The binder covers a mostly greasy face of the target, where a helix and neighbouring strands lie side by side, with a few charged residues at the rim. The target is a zinc ribbon domain-containing protein from Arcanobacterium phocae, and the binder is a nanobody. Both are numbered sequentially along the chain shown.

Target sequence: MPTINTGCFTARITCAGCGKHYQRKSRIKAGNKIRFWRCWSACKGQGNPCHAPNLRETMLENLITNLLELETFEPQAVMAQVETIEVHPDHLDVHLARKETLKVCLDEKGELL
Starting nanobody: QVQLVESGGGLVQAGGSLRLSCAASGYTSKGIALGWYRQAPGKERELVAGILIHFMVLYYADSVKGRFTISRDNAKNTVYLQMNSLKPEDTAVYYCAAFRLARLLVLYWGQGTQVTVSS

On the target, L63, N66, L67 and L68 lie on the helix, L102, V104, L112 and L113 supply strand surface, and E69, R98 and E100 bring charge. The starting binder meets them with two loops. In CDR2, F55 sat on the target's N66 and L112, while M56 and L58 paired backbone to backbone with its strands. In CDR3, R100 and R103 both faced the target's E69. Every structure and outcome below is a model's prediction; none was measured in an experiment.

## Design 1: L52V with F55L

Both swaps fell in CDR2. L52 only grazed the target's N66 and L67, whereas F55 packed against N66 and L112. Relative to the current lead, the pair was predicted to disfavor complex formation with the target, so the starting binder stayed in front. V52 had no steady contact and L55 made only light ones. The likely reason is lost greasy bulk, though the two swaps can't be separated.

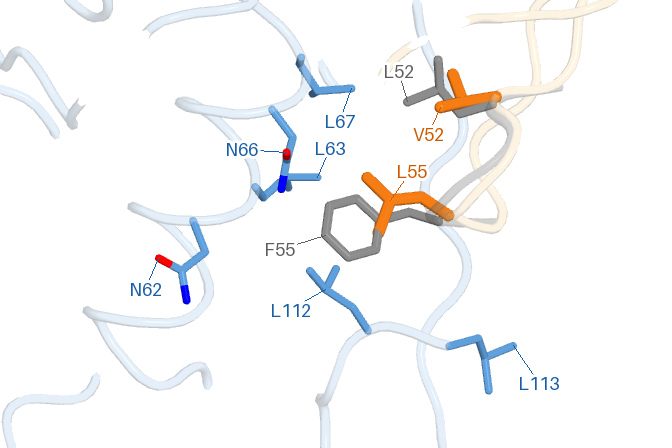
Close-up of L52V and F55L near the target's N66, L67 and L112, with old side chains gray, new ones orange and target residues blue. Here and below, any dashes link polar atoms that lie close in one sampled model; the text follows the consensus of the predictions, so the two can differ.

## Design 2: R103G

In CDR3, R103 formed a salt bridge with the target's E69. Seemingly, the R103G variant's predicted affinity for the target was lower than the current lead's, and the lead was kept. G103 merely brushed the target's R98, and the neighbouring A102 lost its backbone hydrogen bond there. Glycine gives up the charge and also loosens the loop; either could plausibly have hurt.

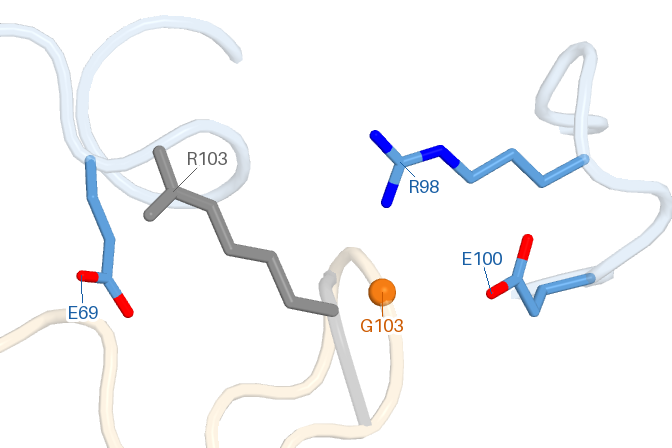
Close-up of R103G beside the target's E69, R98 and E100.

## Design 3: L52V, A102R and L104I

L52 lightly touched the target's N66 and L67. A102 made a backbone hydrogen bond to its R98, and L104 lay near R98 and E100 without much contact. With all three swaps introduced, binding to the target was predicted to weaken greatly, and the current lead stood. R102 did find partners, with a salt bridge to the target's E100 and a hydrogen bond to Q81. But the whole pose shifted, and M56's backbone pairing with C105 was lost. A new charge pair probably couldn't repay that disruption.

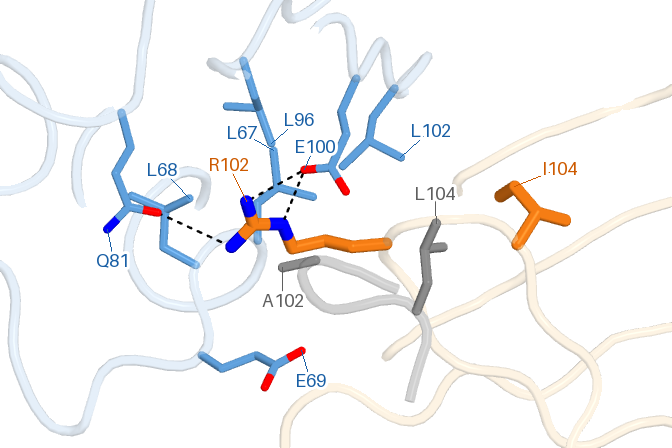
Close-up of A102R and L104I around the target's E69, Q81, E100 and L102.

## Design 4: R100G

R100, in CDR3, packed on the target's E69 and formed a salt bridge with it. Introduce R100G and what you got was a steep predicted decline in binding, so the current lead remained. The model no longer settled on a trustworthy placement, which leaves no new contacts to read. Losing a long, positive side chain opposite an acidic residue is the likely cause.

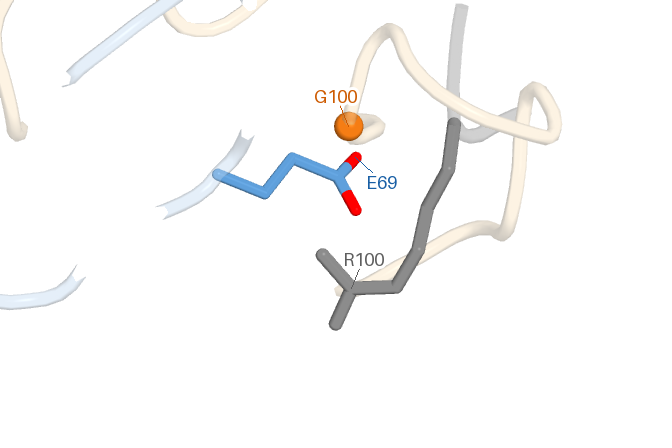
Close-up of R100G at the target's E69.

## Design 5: G31N, F55I and R103S

This design touched three loops. G31, in CDR1, sat lightly near the target's N66 and E69; F55 packed on N66 and L112; R103 held its salt bridge to E69. Once the three swaps were introduced, the predicted interaction between binder and target strengthened, and this became the current lead. N31 now packed on the target's E69, I55 kept its hold on N66, and A102 reached L68 and E69. S103 had only light contact with R98, so the old salt bridge was evidently dispensable in this combination. Closer packing around E69 may have helped, but no single swap can claim the gain.

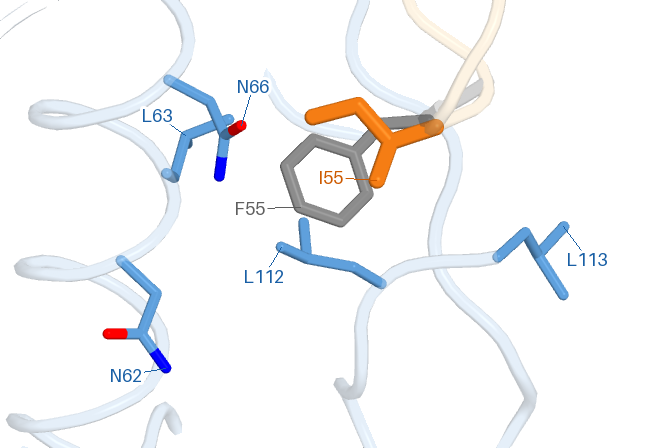
Close-up of F55I near the target's L63, N66, L112 and L113.

## Design 6: A102Y

A102, in CDR3, packed on the target's L68 and E69 and made a backbone hydrogen bond to R98. Relative to the current lead, A102Y alone was predicted to favor complex formation with the target, and it was carried forward. Y102 spread over the target's L67, L68, E69, L96 and R98, and its side chain added a hydrogen bond to Q81. S103 beside it also gained hydrogen bonds to E69. A large aromatic ring probably suits this mixed greasy and polar patch far better than a small methyl group.

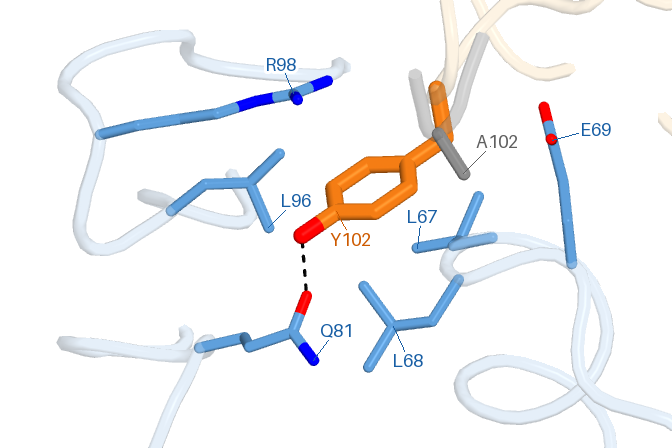
Close-up of A102Y among the target's L67, L68, E69, Q81, L96 and R98.

## Design 7: L58M, L101I and Y102L

L58 paired by backbone with the target's K103 and packed on it. L101 packed on L102 with a backbone hydrogen bond to E69, and Y102 held the broad patch just described. Seemingly, this variant's predicted affinity for the target was lower than the current lead's, and the lead was retained. M58 kept the strand pairing, but I101 touched the target only lightly, and L102 covered less of it, without the link to Q81. The smaller, non-aromatic residue at 102 is a plausible culprit, though the swaps came together.

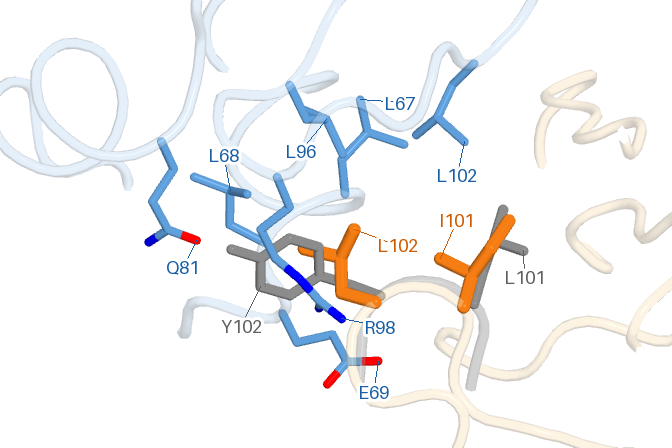
Close-up of L101I and Y102L by the target's L67, L68, Q81, L96 and L102.

## Design 8: Y59H, L101V and S103M

Y59, at the end of CDR2, packed on the target's E100 and L102. L101 packed on L102 and S103 hydrogen bonded to E69, each also using its backbone to bond E69. With these swaps in the binder, binding to the target was predicted to weaken sharply, and the current lead held. No reliable pose emerged, so the contacts can't say which swap did the damage. One suspect is methionine at 103, which can't replace serine's side-chain hydrogen bond.

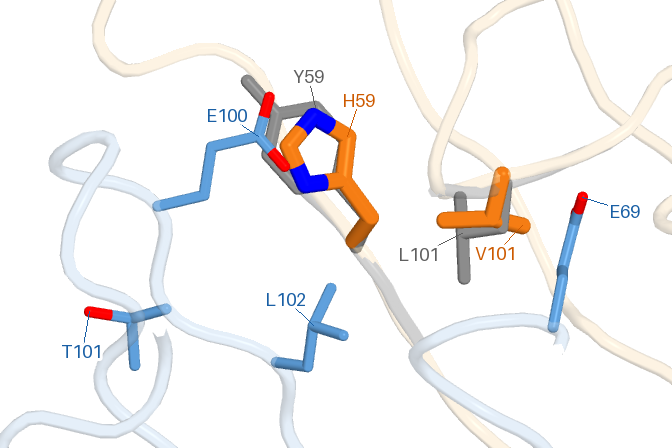
Close-up of Y59H and L101V near the target's E69, E100, T101 and L102.

## Design 9: H54Y, I55F and L58Q

All three swaps lay in CDR2. H54 only skimmed the target's L113, I55 packed on N66, and L58 paired with K103 through its backbone while its side chain packed there. Introduce the trio and what you got was a predicted decline in binding; the current lead stayed. Y54 changed little, and F55 regained the target's L112. Q58 kept the backbone pairing but not the side-chain packing, perhaps because a polar side chain suits that spot less well.

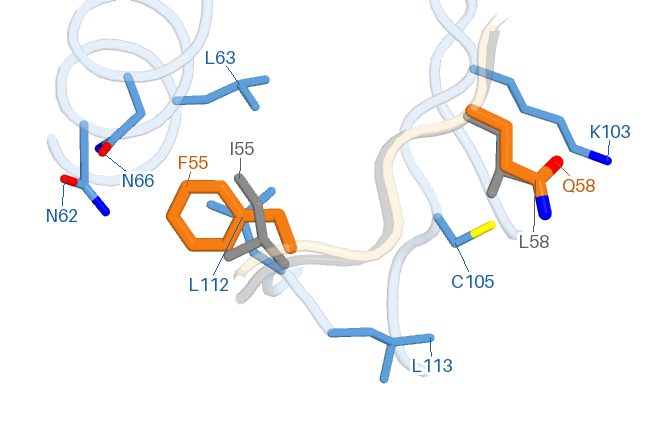
Close-up of I55F and L58Q around the target's N66, K103, L112 and L113.

## Design 10: V57Q with L58T

V57 packed on the target's L67, L102 and V104, a thoroughly greasy pocket, and its neighbour L58 sat against K103. Once V57Q and L58T were introduced, the predicted interaction between binder and target weakened severely, and the current lead was kept. The model offered no dependable pose. Placing polar glutamine against leucines and a valine is the likeliest problem, but threonine came with it.

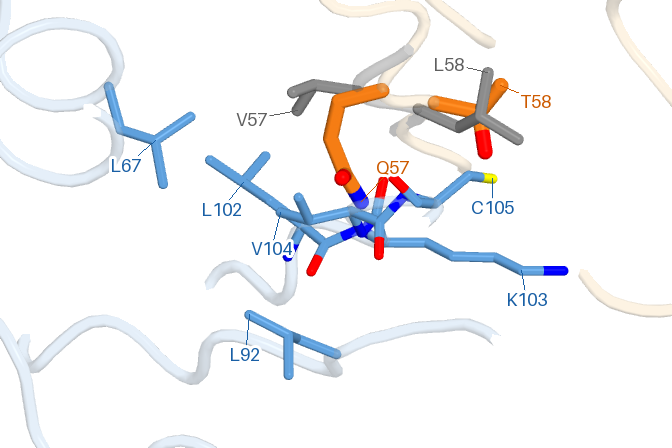
Close-up of V57Q and L58T, laid onto the earlier design's pose, near the target's L67, L102, K103 and V104.

## Design 11: I55S with L101G

I55 packed on the target's N66, and L101 packed on L102 while its backbone bonded E69. Relative to the current lead, this pair was predicted to disfavor complex formation strongly, so the lead went unchanged. Again no pose could be trusted. Both swaps strip away greasy side chain, a likely reason for the loss, and neither can be singled out.

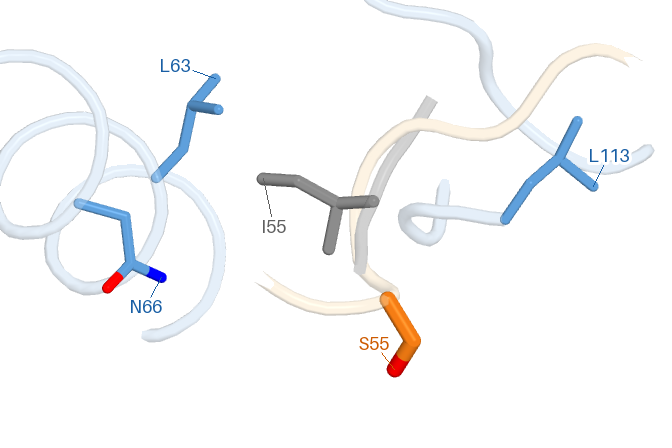
Close-up of I55S near the target's L63, N66 and L113.

## Design 12: Y102F

This swap removed only the hydroxyl from Y102, the part that could hydrogen bond to the target's Q81. The ring itself lay over L68, E69, L96 and R98. Seemingly, the Y102F variant's predicted affinity for the target was about the same as the current lead's, and the lead was not replaced. F102 still packed on that patch, Q81 included, and kept its backbone hydrogen bonds to E69 and R98. The ring, more than the hydroxyl, seems to be what counts here.

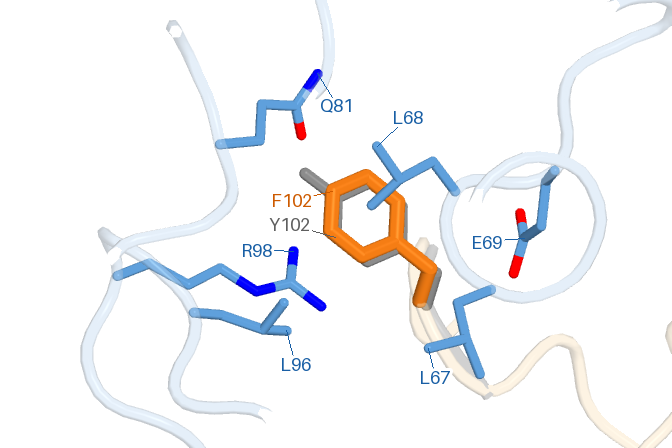
Close-up of Y102F among the target's L68, E69, Q81, L96 and R98.

## Design 13: M56Y with Y102R

M56 paired by backbone with the target's C105 and L113, and Y102 covered its usual patch from L67 to R98. With M56Y and Y102R introduced, binding to the target was predicted to weaken markedly, and the current lead stood. Y56 kept the strand pairing. R102 bonded to Q81 and the backbone of L68, but it no longer packed on L96 or R98, and S103 lost its bonds to E69. Arginine is a poor stand-in for an aromatic ring, and the target's own R98 is close by.

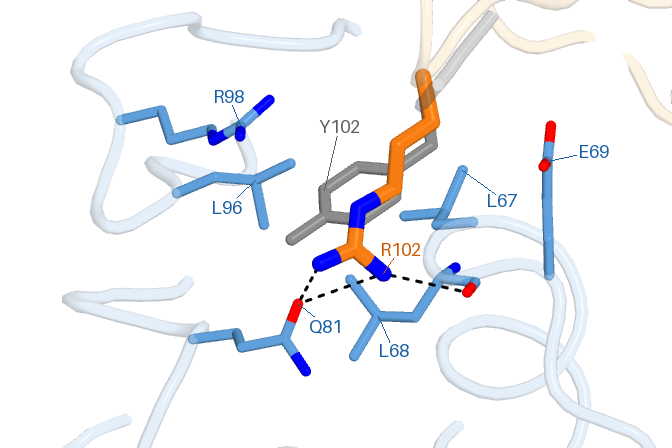
Close-up of Y102R near the target's L68, E69, Q81, L96 and R98.

## Design 14: N31Y

N31, in CDR1, lightly touched the target's N66. Introduce N31Y and what you got was a predicted decline in binding, so the current lead remained. Yet Y31 packed on the target's N66 and E69, and its side chain hydrogen bonded to the backbone of L70. The contacts don't explain this result. More contact is not always better.

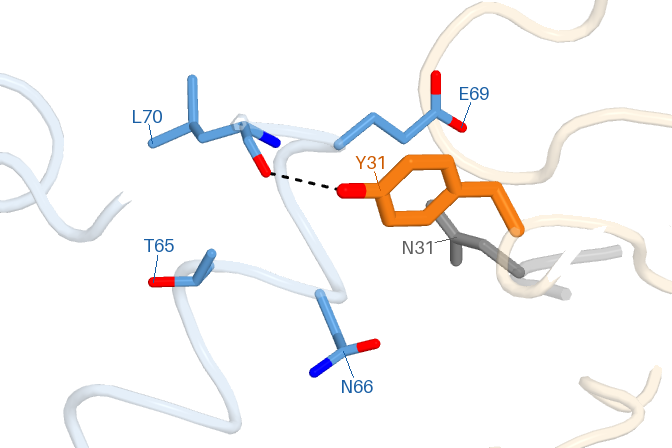
Close-up of N31Y near the target's T65, N66, E69 and L70.

## Design 15: L101Y with S103N

L101 packed on the target's L102 and S103 hydrogen bonded to E69, with both backbones also bonding E69. Once L101Y and S103N were introduced, the predicted interaction between binder and target weakened dramatically; the current lead was kept. Y101 turned to the helix, packing on L67, while N103 lost steady contact altogether. I55 and Y59 also lost packing. The bulkier tyrosine may have displaced its neighbours, though the swaps were not tested apart.

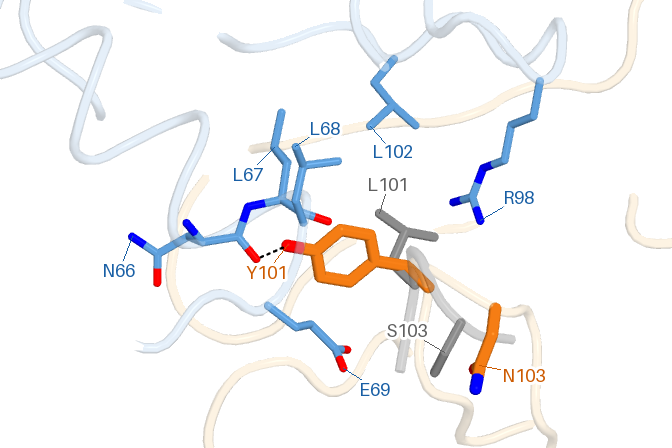
Close-up of L101Y and S103N around the target's N66, L67, E69, R98 and L102.

## Design 16: M56W with L58I

M56 paired by backbone with the target's C105 and L113, and L58 did so with K103 while packing on it. Relative to the current lead, the pair was predicted to disfavor complex formation with the target, and the lead stayed put. W56 packed on C105 and L113 but lost its backbone bond to L113, and I58 no longer packed on K103. Tryptophan's size may have strained the strand pairing.

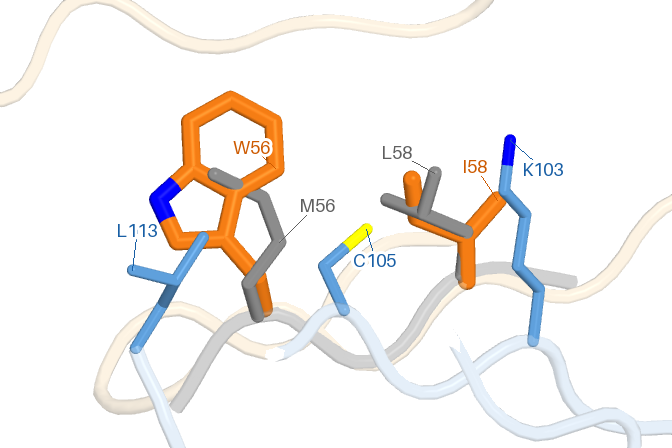
Close-up of M56W and L58I at the target's K103, C105 and L113.

## Design 17: T28I, M56L and L104R

T28 and L104 had no steady contact with the target, while M56 paired with C105 and L113. Seemingly, this variant's predicted affinity for the target matched the current lead's, and the lead was not replaced. R104 formed a salt bridge with the target's E100, despite sitting near the like-charged R98. Meanwhile L56 lost the backbone bond to L113, and I55 and V57 gave up some packing. Gains and losses may have cancelled out.

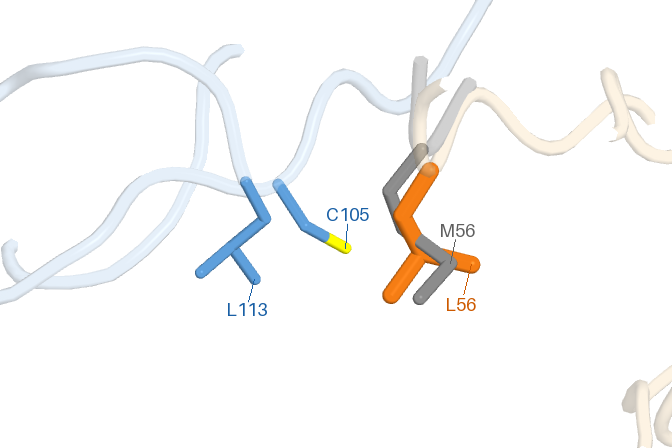
Close-up of M56L near the target's C105 and L113.

## Design 18: N31T, L58Y and Y102S

N31 lightly touched the target's N66, L58 paired with and packed on K103, and Y102 covered its broad patch. With all three swaps introduced, binding to the target was predicted to weaken heavily, and the current lead held. S102 still reached L68 and E69 but no longer packed on L67, L96 or R98, and S103 lost its bonds to E69. The missing ring is a likely contributor, though not an isolated one.

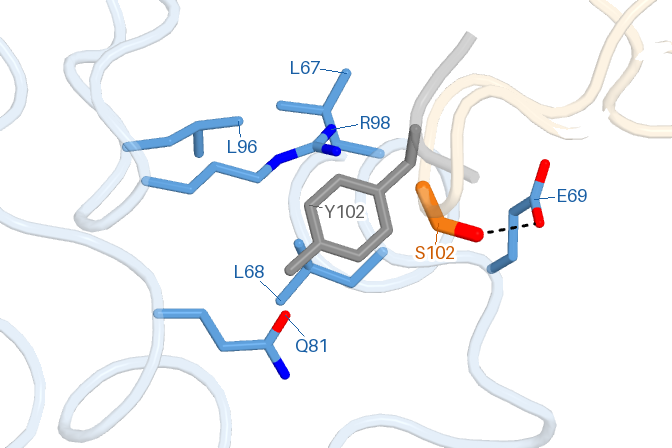
Close-up of Y102S among the target's L67, L68, E69, L96 and R98.

## Design 19: K30S with L104R

Neither K30, in CDR1, nor L104, in CDR3, had steady contact with the target. Introduce both swaps and what you got was a predicted improvement in binding, which made this the current lead. S30 still touched nothing, but N31 beside it now hydrogen bonded to the backbone of the target's N66. R104 formed a salt bridge with E100, again close to R98. Opposite charges attract, so that bridge is a reasonable part of the explanation, but K30S may have contributed too.

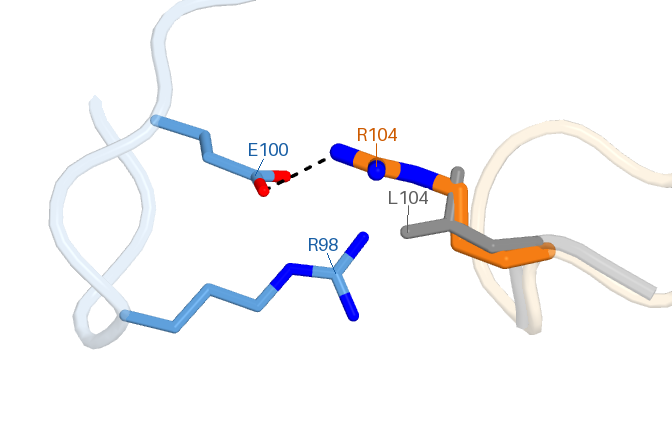
Close-up of L104R between the target's R98 and E100.

## The final design

Design 19 was the overall best, and it was predicted to bind far better than the starting nanobody. It carries K30S, G31N, F55I, A102Y, R103S and L104R.

Final nanobody: QVQLVESGGGLVQAGGSLRLSCAASGYTSSNIALGWYRQAPGKERELVAGILIHIMVLYYADSVKGRFTISRDNAKNTVYLQMNSLKPEDTAVYYCAAFRLYSRLVLYWGQGTQVTVSS

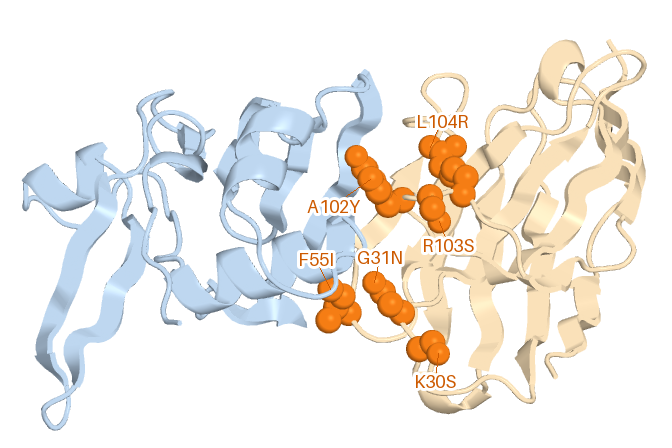
The whole final complex, with the target pale blue, the binder pale orange and side chains that differ from the start shown as orange spheres.

## What this target wants from a binder

The predictions favor a binder that lays CDR2 along the target's strands and caps the helix and charged rim with CDR3. The clearest lesson is at position 102, where a flat aromatic ring belongs over the target's L68, E69, L96 and R98. Tyrosine beat alanine on its own, and phenylalanine matched it. Leucine, serine and arginine all appeared in weaker designs, though always with other swaps.

At 100, keep arginine facing the target's E69, since glycine there was costly by itself. At 103, serine served well beside Y102, bonding to E69. Glycine hurt the starting binder, and methionine and asparagine appeared only in losing combinations. At 104, arginine can reach the target's E100. It came with one improvement and one tie, so its own worth remains open.

In CDR2, the predictions favor greasy side chains at 55, 57 and 58, with isoleucine, valine and leucine in the final design. Polar replacements there came only in losing combinations, but so did some greasy ones, so shape probably matters too. M56 is best left alone or changed modestly: leucine appeared in a tie, tyrosine and tryptophan in losses. Y59 and L101 also look worth keeping, though no swap at either was tested alone.

At 31, a modest asparagine was favored over a bulky tyrosine, even though tyrosine touched more of the target. Avoid, then, polar groups against the greasy strands, lost charge opposite E69, and bulk added merely to gain contact.